Our starting design is an antibody Fv, modelled against a Fis family transcriptional regulator from Alteromonadales, or possibly one domain of it. Every structure here is computed, and so is every verdict on whether a swap helps, harms or maintains binding; nothing is measured. Residues are numbered sequentially along each chain.

The target: MRKTDKKLDNNIRKILNEVCETALSQVEGFIWLTHQVSYDNFPETLYIMCAFEFNNDLDEAKRLKKDKLISDLICKKLAHINIKIKADKQVGFDTQQNCDSQNNGNWLQRLKLKR

The starting Fv: VH: QVQLVESGGGVVQPGRSLRLSCAASGFTFSDYSMHWIRQSPGKGLEWVAIIRYFNGYEYYADSVKGRFTISRDNSKNTLYLQMNSLRAEDTAVYYCAKDLGRNPGLISSRFVWGQGTTVTVSS VL: DIQMTQSPSTLSTSVGDRVTITCRASQSVRSYLAWYQQKPGKAPKLLIYKASNLQSGVPSRFSGSGSGTEFTLTISSLQPDDFATYYCQQYYIFYTFGQGTKLEIK

The predicted pose of the binder on its target:
């Protein structure tokens, strides 16, 4: 990873940390988020995955439009550092419940499948 | 055998800086999230910061945000805490802790603790 | 921040007694609650995780129960080695410790 990619990656993490803290305070059942990216084809390869604990937590969040609240905040904050993403393709939602049942809790394995 | 050895503690004046180190051995350091946790007579046990193994995400307690920086060097199996603008209330024993959860989320933190290093902030 | 309140702060008791320590959270932490034991000059030692799971190597006289906002650590028959300070810790949203319960010999 080049020095400029490391700096960009650090900036993305700082922005997404702010989103994570907001979601933890405002969205019931939200537990964490992460990103994946290849800087060889940036920003199209940037993918943000938002994790909820149970499937019912995510279903309720979607019913209340809290998933859209999170994805809109991600897009807004990234735009402030001139990163434009398409939320419908580059922001995803998943659950620990499904990771446990389908991947034995192995998120690294599961995240490869979600891209 | 897991070993976590903290160092860099000492007596410093308010407003000064100090850098703590934690040498880790007996496990694959890069596979685990790492924490700093402190303990003082006045506040008891207080979580300070985490650095996640999965993607390097860092989170801080409100009491230290903007003043402390957690970092790691996986090639040296070493965790760091840079403490700037120290205050009297930062006086504590600082523990390095291995997170036993390999989940990238915040909800599986079971800790293996080092023996601690003492930081005293006084004029 | 989620506040964790333990009770009692100090408990005087005798070998062989059944001991109960409680922990309240200011909001639901679901089952993400751990119990630690600490002796003077030592780091805390994990006893219970996820409210009721016994950590490997911990004697079966220790047990945990509860969910949501109310949790209990029980020692069924107190042994001399169990005189220590006990802490609860939530790990649902970040990490918060209770104030501690000192268990003293009567």

In CDR-H2, heavy-chain Y57 lies against target R13, L16, N17, L33 and H35, hydrogen bonding to H35, while heavy-chain Y59 hydrogen bonds to target N17. From CDR-H3, heavy-chain P104 rests on target W32 and W107. Light-chain R30 forms salt bridges with target E28, E53 and D57, and light-chain I93 and F94 cover target L24. Each step is compared with the baseline, the best design so far.

## Step 1: CDR-H3

We begin with heavy-chain P104->G, and predicted binding is essentially unchanged. Glycine gives up the proline's contact with target W32 and W107, and CDR-H2 loses some contact with target T34 and N17. The proline ring appears dispensable, but with nothing gained, the baseline stays.

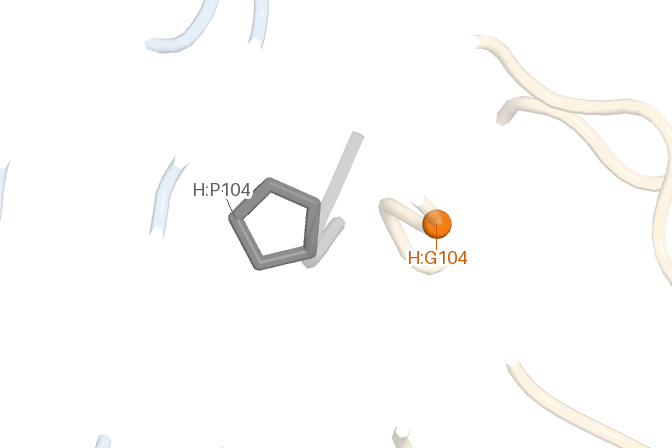
Heavy-chain P104->G, with the old binder laid onto the new pose; close-ups show old side chains gray, new ones orange and target residues blue, though none is near enough here. Throughout, dashed lines are the polar contacts of just the one model drawn; the discussion ignores those that don't recur across predictions.

## Step 2: CDR-L3

Light-chain Y92->W/F94->W gives a much poorer predicted binder. The tyrosine only grazes target E28, G29 and E53, and the phenylalanine sits on target L24. With both enlarged, the complex cannot be modelled reliably. Crowding is conceivable, but we cannot assign it to either swap.

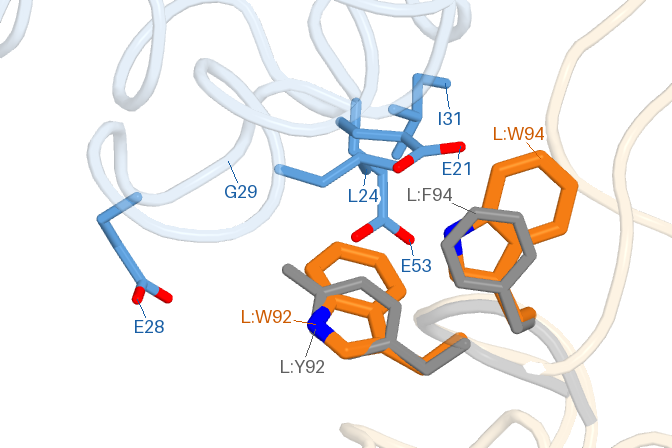
Light-chain Y92->W/F94->W laid onto the earlier design's pose, with target L24, E28, G29 and E53.

## Step 3: CDR-L1

Light-chain R30->Y is expected to reduce affinity sharply. Arginine pairs with target E28, E53 and D57, whereas tyrosine leans against target F54 instead. Since this swap comes alone, the inference is fairly direct: an aromatic contact is a poor replacement for positive charge beside this acidic patch.

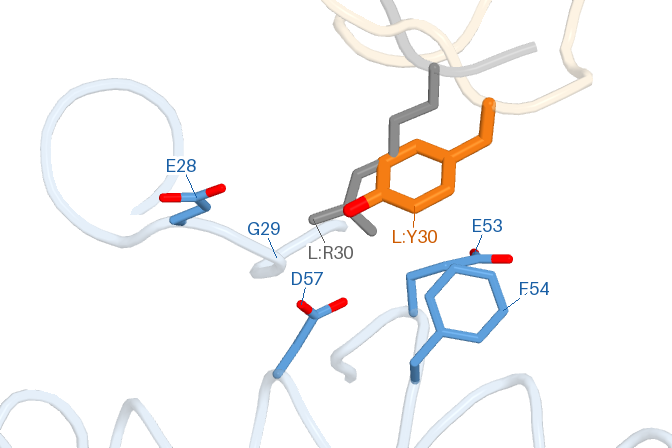
Light-chain R30->Y with target E28, E53, F54 and D57.

## Step 4: CDR-H2

For heavy-chain Y57->E/E58->N, the predicted effect is strongly negative. In the baseline, the tyrosine spans the target's helix and strand, from R13 to H35, and the glutamate makes a backbone hydrogen bond with target N17. The variant has no trustworthy placement. Losing the ring is a plausible cause, though the swaps are not separated.

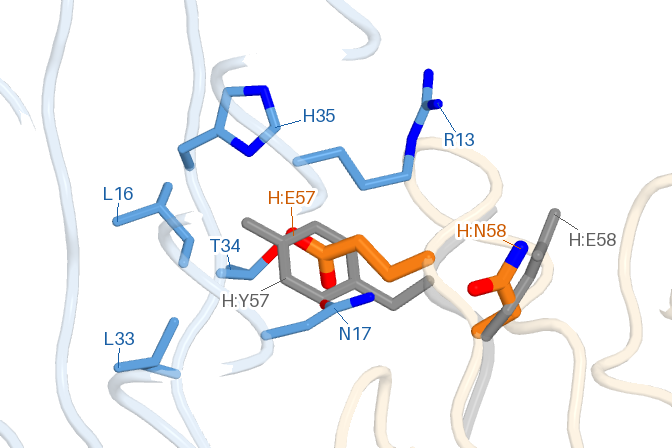
Heavy-chain Y57->E/E58->N with target R13, L16, N17, L33 and H35.

## Step 5: CDR-H2 and CDR-L3

Heavy-chain Y57->F with light-chain I93->V makes a far poorer predicted binder. Phenylalanine still lies against target R13, L16, N17 and L33, but it has no hydroxyl, and both the hydrogen bond and the packing with target H35 disappear. Valine still reaches target L24. That points toward the hydroxyl, without clearing the smaller valine.

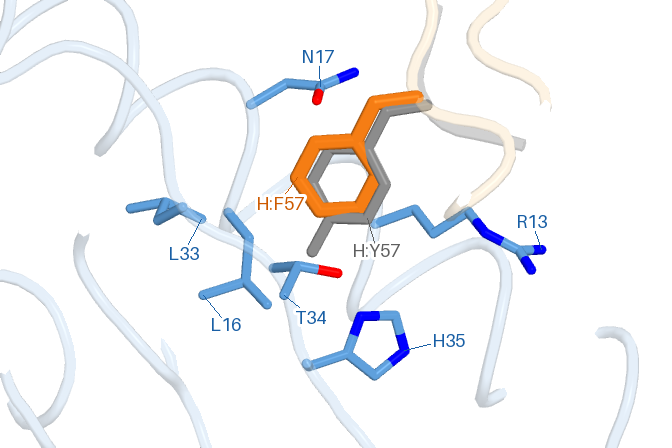
Heavy-chain Y57->F with target R13, L16, N17, L33 and H35.

## Step 6: CDR-L1 and CDR-L3

Light-chain Y32->R/Y91->N is expected to enhance affinity. At position 32, a tyrosine that touches and hydrogen bonds to target E53 becomes an arginine that forms a salt bridge with it. Position 91 makes no lasting contact either way. Extra positive charge at the acidic patch is the likely explanation, though an indirect contribution from asparagine is possible. Both swaps enter the baseline.

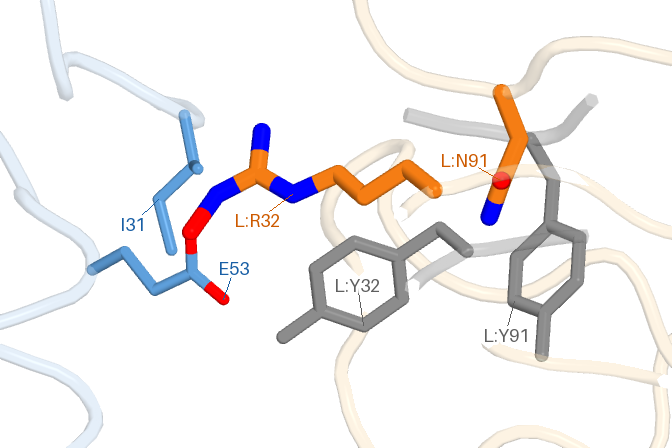
Light-chain Y32->R/Y91->N with target I31 and E53.

## Step 7: CDR-H2 and CDR-L1

Now take heavy-chain Y53->W with light-chain R30->P: the predicted effect is large and negative. The tyrosine only brushes target L108, while the arginine engages target E28, E53 and D57. No dependable arrangement emerges for the variant. Proline removes the charge and restricts the backbone, so step 3 makes it the stronger suspect.

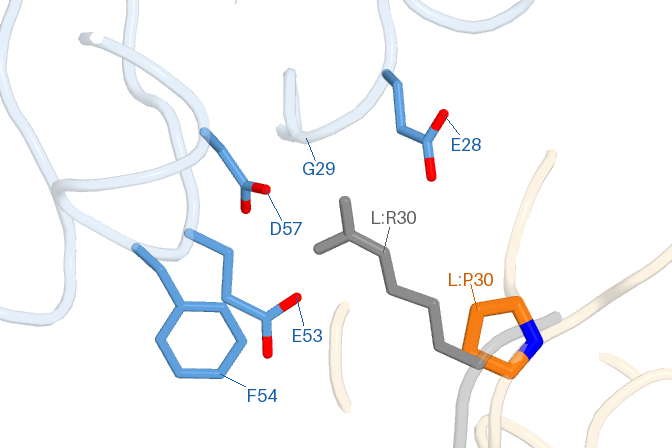
Light-chain R30->P with target E28, E53 and D57.

## Step 8: CDR-H2 and CDR-L1

Heavy-chain Y59->I with light-chain R32->T is expected to reduce affinity greatly. The tyrosine hydrogen bonds to target N17 and lies along N17, C20 and E21; isoleucine hardly reaches this helix. Threonine gives up the salt bridge to target E53, and light-chain Y92 loses its hydrogen bond to target E28. Either swap could account for the drop.

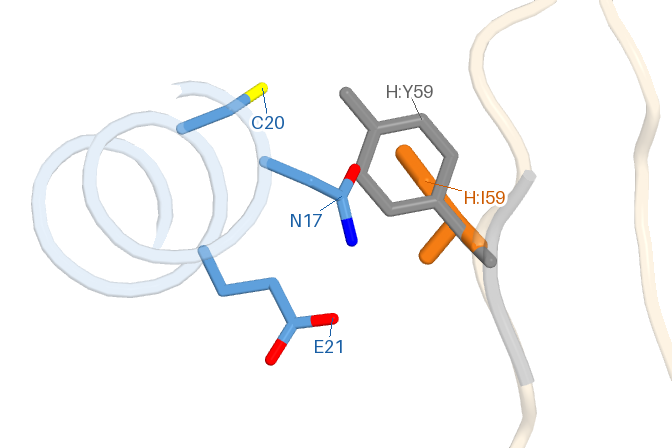
Heavy-chain Y59->I with target N17, C20 and E21.

## Step 9: CDR-H2

Heavy-chain N55->D yields a better predicted binder. Aspartate keeps the hydrogen bond to target T34, but backbone-mediated bonds with target R13 and H35 drop out of this model, and heavy-chain D62 comes near the like-charged target E21. These contacts do not explain the gain. Perhaps the carboxylate is a better acceptor for the threonine hydroxyl. We carry the swap forward.

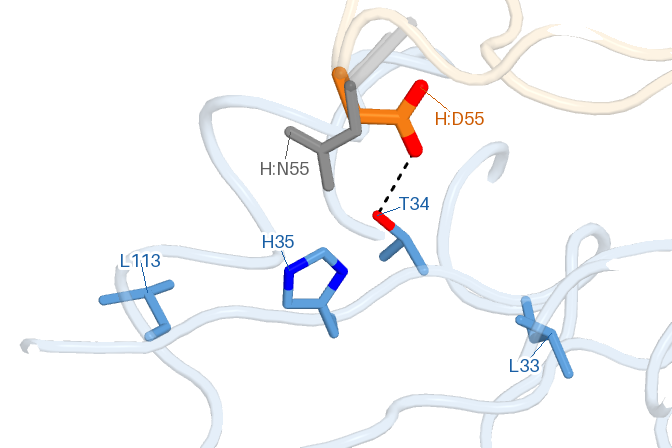
Heavy-chain N55->D with target L33, T34 and H35.

## Step 10: CDR-H3 and CDR-L3

With heavy-chain I107->Q and light-chain F94->L, predicted affinity stays about level. Glutamine lets go of target I31 and Q96, and leucine of target E21 and L24. Meanwhile heavy-chain F54 gains contact with target W107, and heavy-chain D62 moves away from target E21. The lost contacts may be minor, or offset by these shifts. The baseline stands.

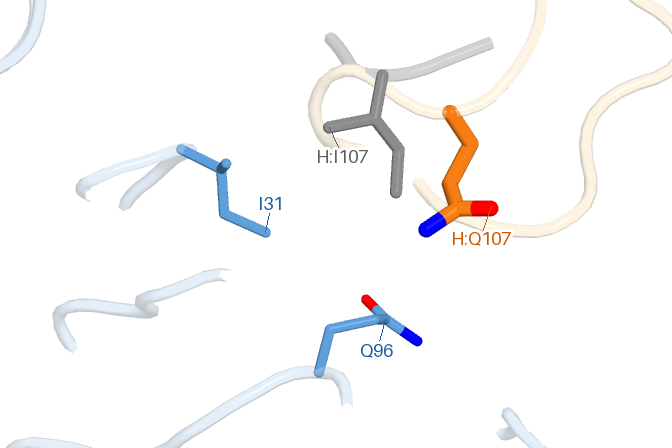
Heavy-chain I107->Q with target I31 and Q96.

## Step 11: CDR-H3

Heavy-chain P104->G returns on the current baseline, and the predicted effect is neutral. Glycine only skims target W32 and W107, where proline rests against both, and heavy-chain R52 picks up contact with target W32. As in step 1, the ring seems optional. The baseline keeps its proline.

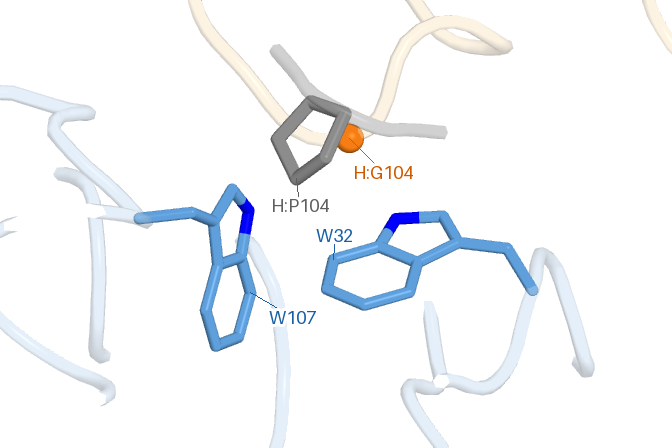
Heavy-chain P104->G with target W32 and W107.

## Step 12: CDR-H2

Heavy-chain D55->E is expected to reduce affinity. Glutamate has the same charge and still hydrogen bonds to target T34, but neighbouring heavy-chain F54 loses its contact with that threonine. So charge alone does not account for the preference for aspartate. The shorter side chain probably fits better against the target's strand.

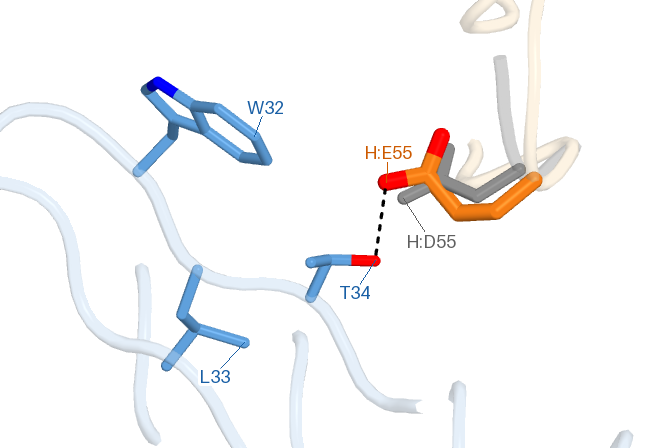
Heavy-chain D55->E with target W32, L33 and T34.

## Step 13: CDR-H2

The pair heavy-chain G56->L/Y57->D produces a poorer predicted binder. Leucine, like glycine, only grazes target R13. Aspartate forms a salt bridge with that arginine, but surrenders the tyrosine's broad contact and its hydrogen bond to target H35. The new charge pair apparently cannot repay that loss, although replacing a flexible glycine may also cost something.

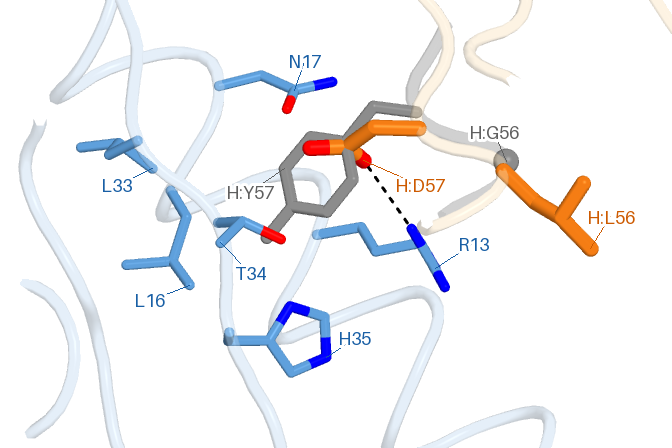
Heavy-chain G56->L/Y57->D with target R13, L16, N17 and H35.

## Step 14: CDR-H2 and CDR-L1

Combining heavy-chain Y57->R with light-chain R30->P has a strongly negative predicted effect. This removes both the ring beside target H35 and the charge facing target E28, E53 and D57, and the modelled placement becomes too uncertain to read. The new arginine might also repel target R13, but we cannot divide the loss between the swaps.

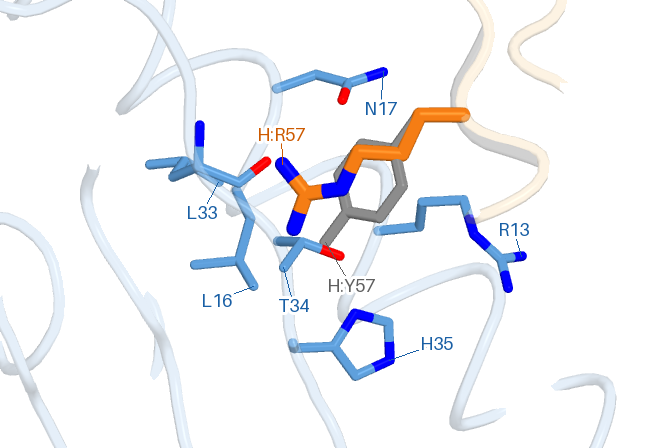
Heavy-chain Y57->R laid onto the earlier design's pose, with target R13, L16, N17 and H35.

## Step 15: CDR-H3

Heavy-chain I107->R leaves predicted affinity much as it is. Isoleucine touches target I31 and Q96, while arginine finds no lasting partner. Together with step 10, this suggests that the position contributes little and tolerates polar side chains. The baseline does not move.

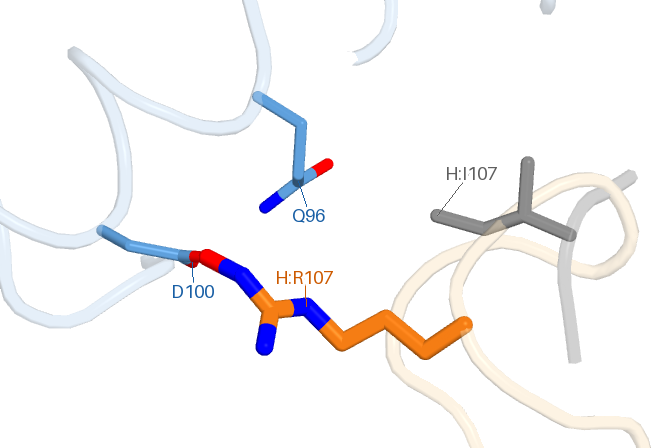
Heavy-chain I107->R, with the old binder laid onto the new pose, beside target Q96 and D100.

## Step 16: CDR-L2 and CDR-L3

For light-chain Q55->E/F94->W, the predicted effect is positive. Position 55 stays clear of the target. Tryptophan keeps the phenylalanine's contact with target L24 but not with E21, and heavy-chain F54 gains contact with target W107. A larger ring may cover the leucine better, though neither swap is isolated. Both join the baseline, which shifts suspicion for step 2 toward light-chain Y92->W.

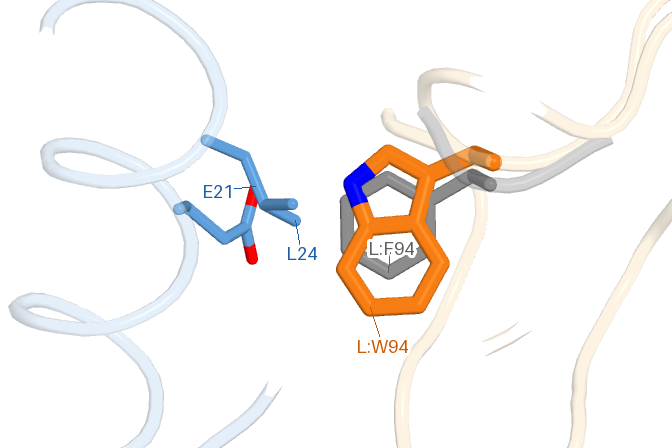
Light-chain F94->W with target E21 and L24.

## Step 17: CDR-H3 and CDR-L3

Heavy-chain P104->G with light-chain Y92->W is a much poorer predicted binder. Glycine leaves target W32 and W107, and tryptophan loses the tyrosine's hydrogen bond to target E28. Heavy-chain Y57 and Y59 also lose contacts around target N17. Since the glycine alone is neutral on earlier baselines, the tryptophan is the likelier cause, consistent with step 2.

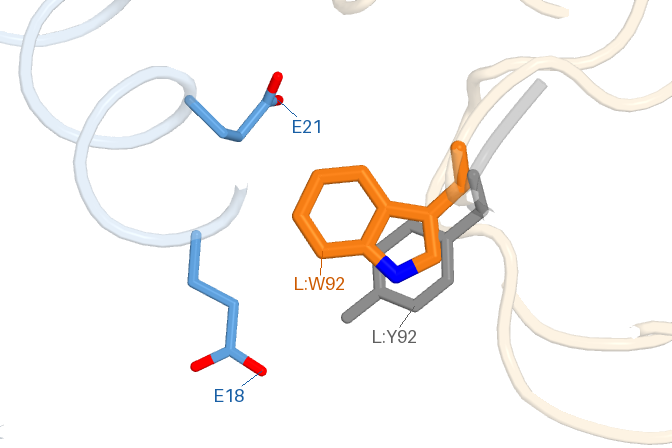
Light-chain Y92->W, with the old binder laid onto the new pose, beside target E18 and E21.

## What this target wants

The best design is the baseline from step 16, carrying heavy-chain N55->D and light-chain Y32->R/Q55->E/Y91->N/F94->W. Its interface is modelled with confidence, and it is a far better predicted binder than the start.

Its sequence: VH: QVQLVESGGGVVQPGRSLRLSCAASGFTFSDYSMHWIRQSPGKGLEWVAIIRYFDGYEYYADSVKGRFTISRDNSKNTLYLQMNSLRAEDTAVYYCAKDLGRNPGLISSRFVWGQGTTVTVSS VL: DIQMTQSPSTLSTSVGDRVTITCRASQSVRSRLAWYQQKPGKAPKLLIYKASNLESGVPSRFSGSGSGTEFTLTISSLQPDDFATYYCQQNYIWYTFGQGTKLEIK

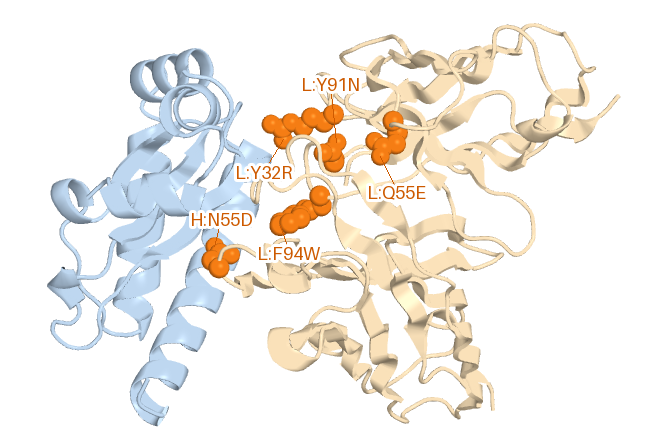
The whole final complex, with the target pale blue, the binder pale orange and side chains that differ from the start as orange spheres.

The predictions favor positive charge facing target E28, E53 and D57: arginine at light-chain 30 and, on less direct evidence, at 32. They favor tyrosines that both pack and hydrogen bond, at heavy-chain 57 for target H35 and heavy-chain 59 for target N17, though neither is changed alone. At heavy-chain 55, beside target T34, they prefer aspartate to asparagine or glutamate. The best design also covers target L24 with light-chain I93 and W94, and sets heavy-chain F54, which is never varied, against target W32, W107, L108 and L111.

Heavy-chain 104 and 107 look tolerant, with no predicted gain from the swaps tried. The predictions argue against removing the charge at light-chain 30, trading the tyrosine at heavy-chain 57 for a charged residue or even phenylalanine, and putting tryptophan at light-chain 92, where tyrosine can hydrogen bond to target E28.